# Minibinder design review: a Streptomyces DinB family protein

Target, a DinB family protein from Streptomyces: MSETPQETPARAVTGMVDHVLELAATWTNWDGKPAHADDRVHTPHKAIRRVADHLVDHLAELEARLAGEEPQPDHWHASAVTTEADLVPFTSEDLDEARSRLTRLARIWANRLDALTDDQLDHSPGEGWSFRELALHLKGSTYYADSVGDLS

Starting minibinder: GLSPEEEARIRRAFRVIQDESPNPELRRLSRRLARMLMRGASPEEVREVLEELRRELAKDPGNAGRLEAVDFFLRNIDAAVEAFQEEYAFAQ

Computed backbone of the complex, before any changes:
Amino acid sequence: MSETPQETPARAVTGMVDHVLELAATWTNWDGKPAHADDRVHTPHKAIRRVADHLVDHLAELEARLAGEEPQPDHWHASAVTTEADLVPFTSEDLDEARSRLTRLARIWANRLDALTDDQLDHSPGEGWSFRELALHLKGSTYYADSVGDLS
Amino acid sequence: GLSPEEEARIRRAFRVIQDESPNPELRRLSRRLARMLMRGASPEEVREVLEELRRELAKDPGNAGRLEAVDFFLRNIDAAVEAFQEEYAFAQ
Repeated sequence: MSETPQETPARAVTGMVDHVLELAATWTNWDGKPAHADDRVHTPHKAIRRVADHLVDHLAELEARLAGEEPQPDHWHASAVTTEADLVPFTSEDLDEARSRLTRLARIWANRLDALTDDQLDHSPGEGWSFRELALHLKGSTYYADSVGDLS
Repeated sequence: GLSPEEEARIRRAFRVIQDESPNPELRRLSRRLARMLMRGASPEEVREVLEELRRELAKDPGNAGRLEAVDFFLRNIDAAVEAFQEEYAFAQ
């Protein structure tokens, strides 16, 4: 019955960020032409921004629920709209900033998730997602980086 | 079963609906679908939510590609449910 341990929620989030940053290291080679997939525009800056927004917005959701409060309802995800800042070149300084920001956010998530019991992780607030399910949702944020791809 | 390419196409479509759509009802339905799949819902239960999603997508011609992905899921519902639940249940 000894099997490889299942991926923890904390590992799901940190693994996602590691994957994003691995791809981002190649984006200083970006030719400035946005990728088009799924009727969406994808750029190095947009990918970093969308990943960071998911980490921040869902952290706010987690913290509200742990405090016994109702999270704010989702009004409209304006962060999905491409901005002029998304279209600029991705420099080594941008990569350094992305590494710093995403690594620190991932650490906050991992510390929070590792401090929760299984009962806390699996509690569902009515029809909402449990924290374990939220971590799985965050893991899927590799989508944004994968849409830019490996530019080596 | 689904090919890796077919599965990836469906997953990308649902990601866009869930997180990128300006329509909050589409986002809500897609999040509900993801929750059901993560919790092992039956193909029959998943079909009900997919039909609601399909009806909502059909209101805007700009959703044609996403509607096609939902229709493909419905036509292959047993294989698609199994594929999604295998990946989601992996982290449970």

All structures and binding outcomes here were computed, and none was measured.

## Helix 1 and the target's histidines

D19S made predicted binding far weaker. Binder Asp19 had rested against target His54 and hydrogen-bonded to it, while its backbone bonded to target Arg50. The serine variant could not be placed reliably, so loss of the His54 interaction was only a possible cause. The starting design remained the running best.

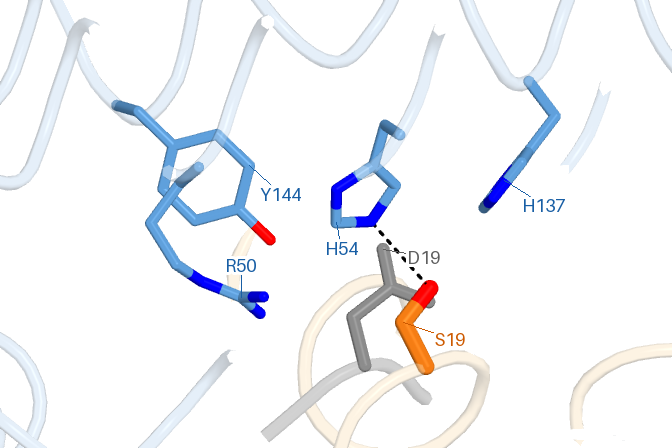
D19S near target Arg50 and His54, with the old side chain gray, the new one orange and target residues blue. In every panel, a dashed line is a polar contact in that particular model; the discussion ignores those that don't recur across predictions.

Model output for R15F/Q18S/R31V showed essentially unaltered binding. Binder Phe15 traded arginine's hydrogen bonds to target His137 for broader packing that reached Ser141 and Tyr144. Binder Ser18 largely withdrew from target Trp129 and His137, while binder Val31 lay along target Glu127 to Trp129. Gains and losses may have cancelled, and nothing was kept.

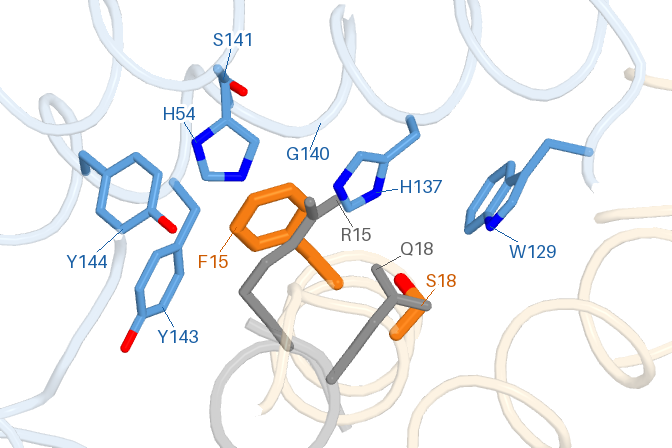
R15F and Q18S with target Trp129, His137, Tyr143 and Tyr144.

In the Q18S variant, predicted recognition of the target was intact. Binder Gln18 had packed against target Trp129 and hydrogen-bonded to His137, whereas serine only grazed the histidine. Those contacts therefore seemed dispensable in the starting design, which stayed the running best.

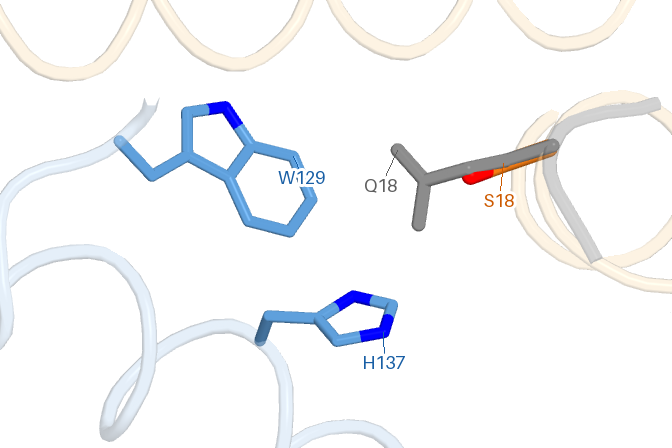
Q18S beside target Trp129 and His137.

For the R15F/D19S/R31V variant, the computed strength of binding grew. Binder Phe15 spread across target His54, His137, Gly140, Ser141, Tyr143 and Tyr144. Binder Ser19 kept the backbone bond to target Arg50, and binder Val31 leaned on target Trp129. D19S had been damaging alone, so its effect depended on context; perhaps the phenyl ring compensated at His54. All three mutations were carried forward.

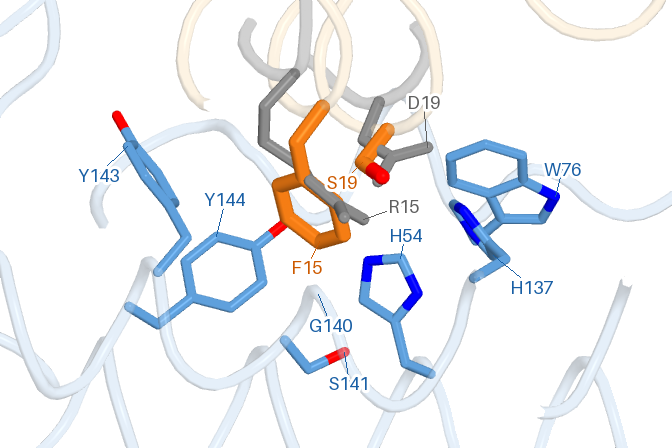
R15F and D19S among target His54, His137, Tyr143 and Tyr144.

## Target Trp129 and the surface around Gly140

V31Y made modelled binding weaker and was dropped. On binder helix 2, tyrosine preserved valine's packing against target Trp129 and added a backbone hydrogen bond. However, binder Ala34 lost contact with that tryptophan, and binder Arg35 lost its salt bridge to target Glu133. The larger ring may have unsettled its neighbours.

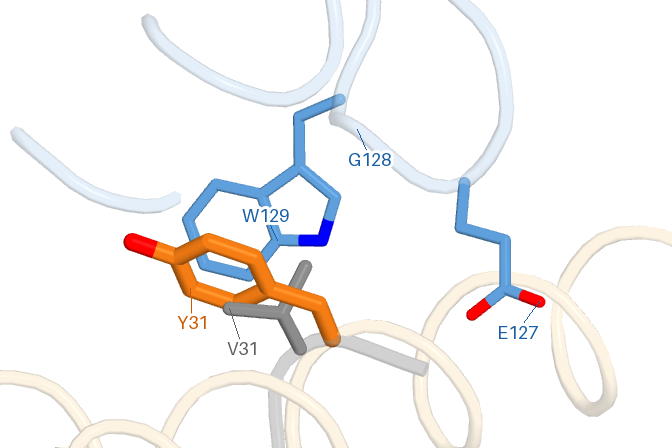
V31Y alongside target Glu127, Gly128 and Trp129.

Model output for F15M/S19Y/R35F indicated roughly unchanged binding. The binder shifted, with its Met15 touching only target Tyr143 and its Tyr19 taking over much of the surface Phe15 had covered. Binder Phe35 exchanged arginine's polar network for packing against target Arg132, Glu133 and Leu136. One ring on helix 1 apparently stood in for another, but the set was not adopted.

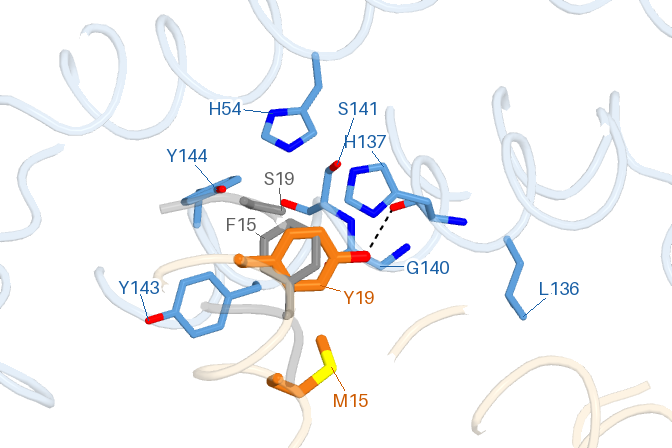
S19Y and F15M with target His137, Gly140, Ser141, Tyr143 and Tyr144.

With S19Y alone, predicted recognition was far poorer, and serine stayed. Binder Tyr19 gave up the backbone bond to target Arg50 and lay against His54, His58 and His137. With binder Phe15 still present, the site tyrosine had used in the previous step was presumably occupied.

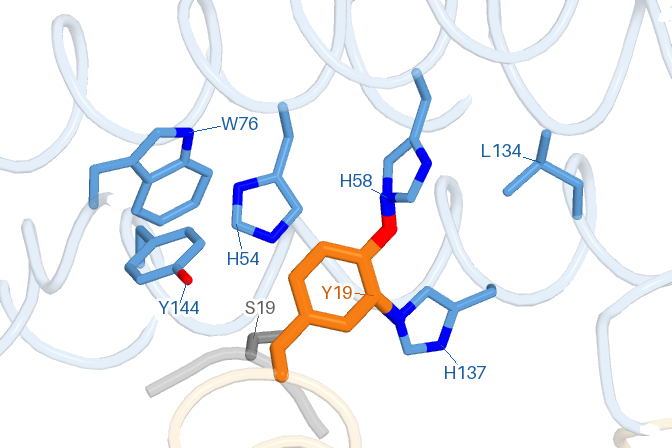
S19Y near target His54, His58 and His137.

For F15Q/R27E/R66F, the computed strength of binding shrank sharply. Binder Gln15 retained only target Tyr143 from the ring's broad footprint. On helix 4, binder Phe66 lost arginine's hydrogen bond to the target Asp38 backbone. Binder Glu27 gained a hydrogen bond to target Trp76, but the binder moved and its Gln18 disengaged. No single mutation could be blamed, and all were discarded.

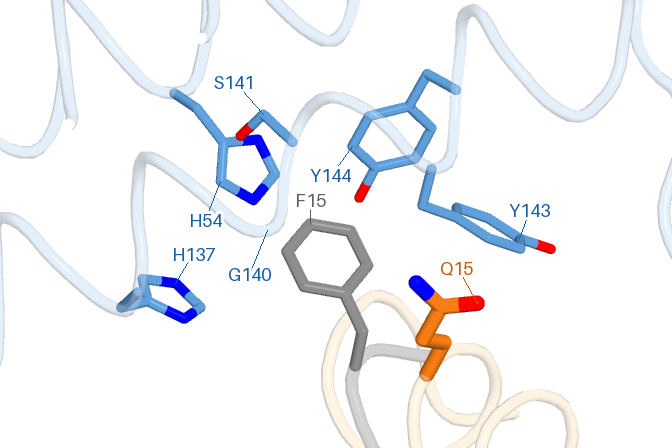
F15Q facing target His137, Gly140, Tyr143 and Tyr144.

R35K made predicted binding stronger and entered the running best. On binder helix 2, lysine kept the salt bridge to target Glu133, the bond to the Gly128 backbone and the packing against Trp129. It gave up hydrogen bonds to target Ser124 and Gly126 and added contact with Glu127. A slimmer cation may fit this loop more comfortably, though the contacts did not clearly explain the gain.

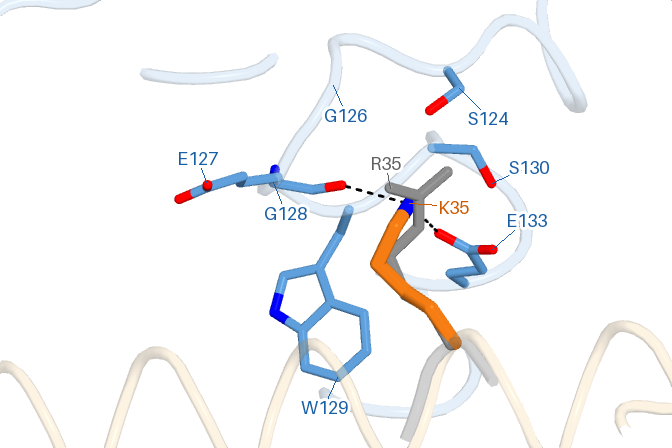
R35K with target Glu127, Gly128, Trp129 and Glu133.

## Target His137 and the edges of the interface

Model output for F15Y/R27E/F90V showed impaired binding. Binder Tyr15 covered only target Gly140 and Tyr143, and binder Gln18 lost its contacts. Binder position 27 stayed marginal, while Val90 in the tail formed a backbone hydrogen bond with target Glu7. Looser seating of helix 1 was a plausible cause, though not attributable to tyrosine alone. The set was dropped.

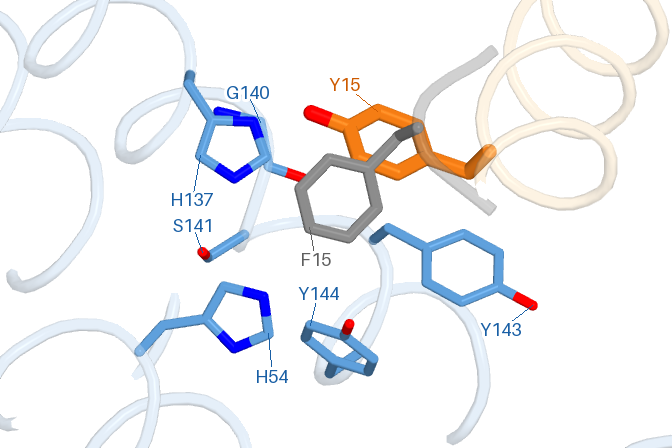
F15Y against target Gly140 and Tyr143.

In the Q18S/A34E/A89G variant, modelled recognition was poorer. Binder Ser18 again shed glutamine's contacts, and binder Glu34 and Lys35 failed to maintain helix 2's earlier packing at those positions against target Trp129. Binder Gly89 added a backbone bond to target Gln6. Since Q18S had earlier been neutral, a charge beside the tryptophan was the likelier problem. None was retained.

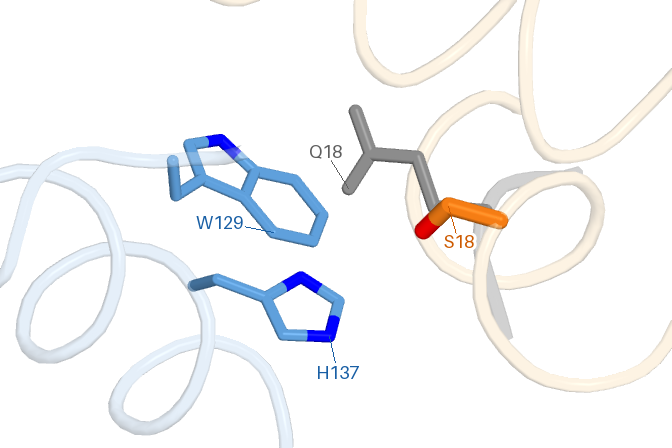
Q18S next to target Trp129 and His137.

For S30G/G62A/A89G, the predicted strength of binding grew, giving a new running best. Direct contacts did not explain this: binder position 30 on helix 2 stayed off the target, and loop residues Ala62 and Gly89 only brushed target Asp39 and Gln6, respectively. Elsewhere, binder Arg12 gained a hydrogen bond to target Ser147, and binder Gln18 and Lys35 added packing against target His137 and Glu133. Binder Phe15 left both target histidines, and binder Ser19 lost its backbone bond. A subtle reseating may have been responsible.

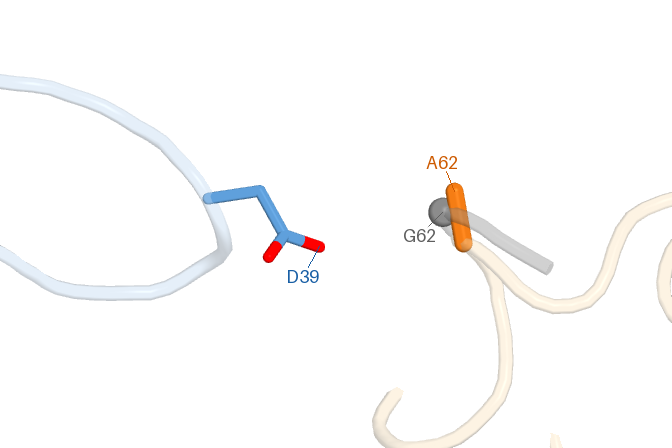
G62A near target Asp39.

A34E/L53A/E68A made computed binding far weaker and was rejected. Where alanine had simply packed against target Trp129, binder Glu34 hydrogen-bonded to it and to target His137, but the binder shifted and helix 1 lost contacts. Binder positions 53 and 68, on helices 3 and 4, had no lasting target contact before or after. Either the bulkier glutamate or a disturbed binder fold could have contributed.

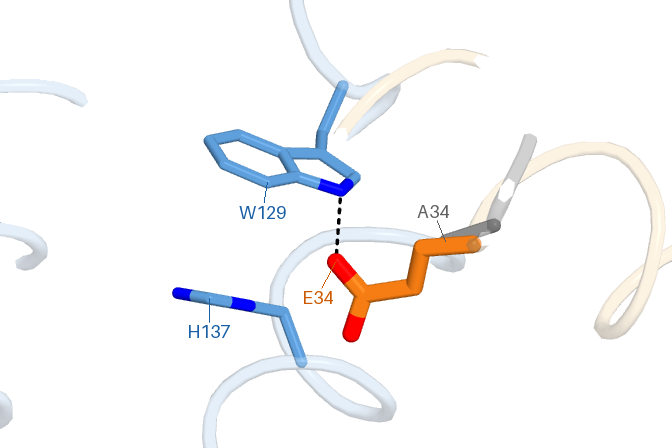
A34E with target Trp129 and His137.

## Helix 1 along the target's histidines and tyrosines

Model output for R12K/Q18E/S19E pointed to impaired binding. Binder Lys12 stayed against target Tyr143 but lacked arginine's salt bridge to Asp38 and hydrogen bond to Ser147. Binder Glu18 preserved glutamine's contacts, and Glu19 added hydrogen bonds to target His54, His58 and His137. Losing arginine's reach, or partly burying two carboxylates, may have outweighed the new bonds. The running best stood.

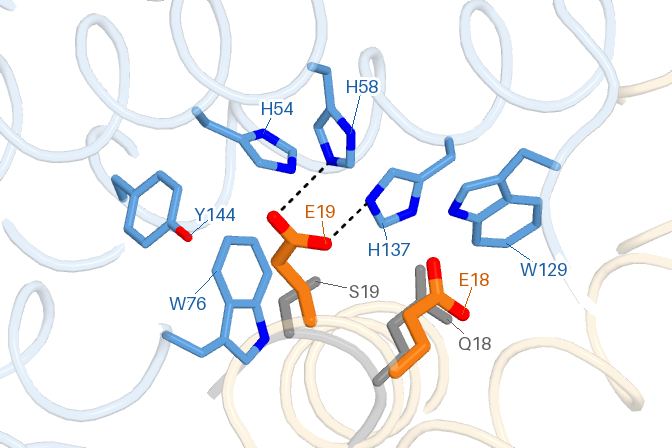
S19E and Q18E among target His54, His58, Trp76 and His137.

In the F15Y/E87T/A91I variant, predicted recognition was about the same. Binder Tyr15 kept most of phenylalanine's packing and hydrogen-bonded to target Ser141. Binder Thr87 lost a glancing contact with target Lys139, and binder Ile91 lost a backbone bond to target Arg132. Tyrosine thus seemed tolerable in this setting, but the mutations were not kept.

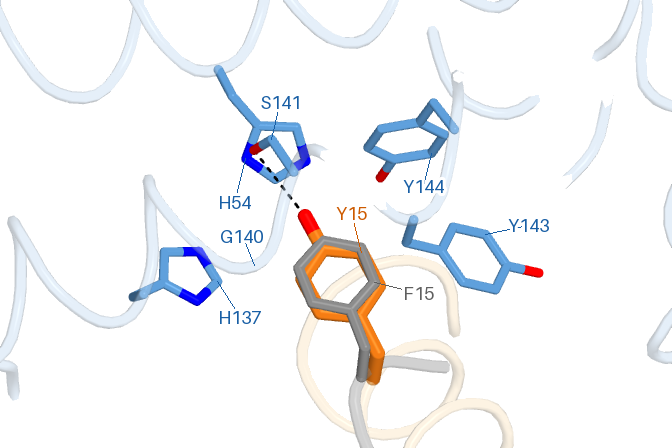
F15Y with target Gly140, Ser141, Tyr143 and Tyr144.

## The whole interface

The overall best design carried R15F/D19S/S30G/R31V/R35K/G62A/A89G. It was predicted to bind far better than the start, with a confidently modelled interface.

Its sequence: GLSPEEEARIRRAFFVIQSESPNPELRRLGVRLAKMLMRGASPEEVREVLEELRRELAKDPANAGRLEAVDFFLRNIDAAVEAFQEEYGFAQ

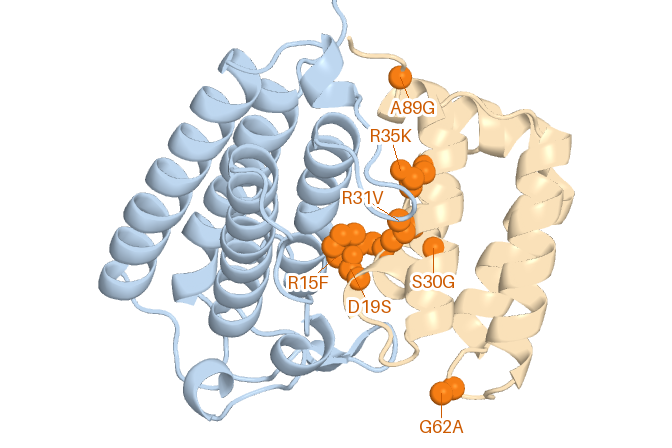
The final complex, with the target pale blue, the binder pale orange and side chains that differ from the start as orange spheres.

On binder helix 1, the predictions favored an aromatic ring at position 15 over target Gly140, Ser141, Tyr143 and Tyr144, together with a small serine at 19. Charged binder residues flanked that ring: Arg12 paired with target Asp38, and Glu20, never varied, with target Arg40 and Arg50. Binder Arg66 on helix 4 added a salt bridge to target Asp39.

On binder helix 2, they favored compact, nonpolar Val31 and Ala34 around target Trp129, alongside the binder's unvaried Met38, and lysine at 35 reaching target Glu133. S30G/G62A/A89G was supported only as a group.

The predictions argued against D19S on its own, tyrosine at binder position 19 alongside Phe15, and tyrosine at 31. Less certainly, because they appeared only in combinations, binder Lys12, Gln15, Glu19 and Glu34 were also choices to avoid.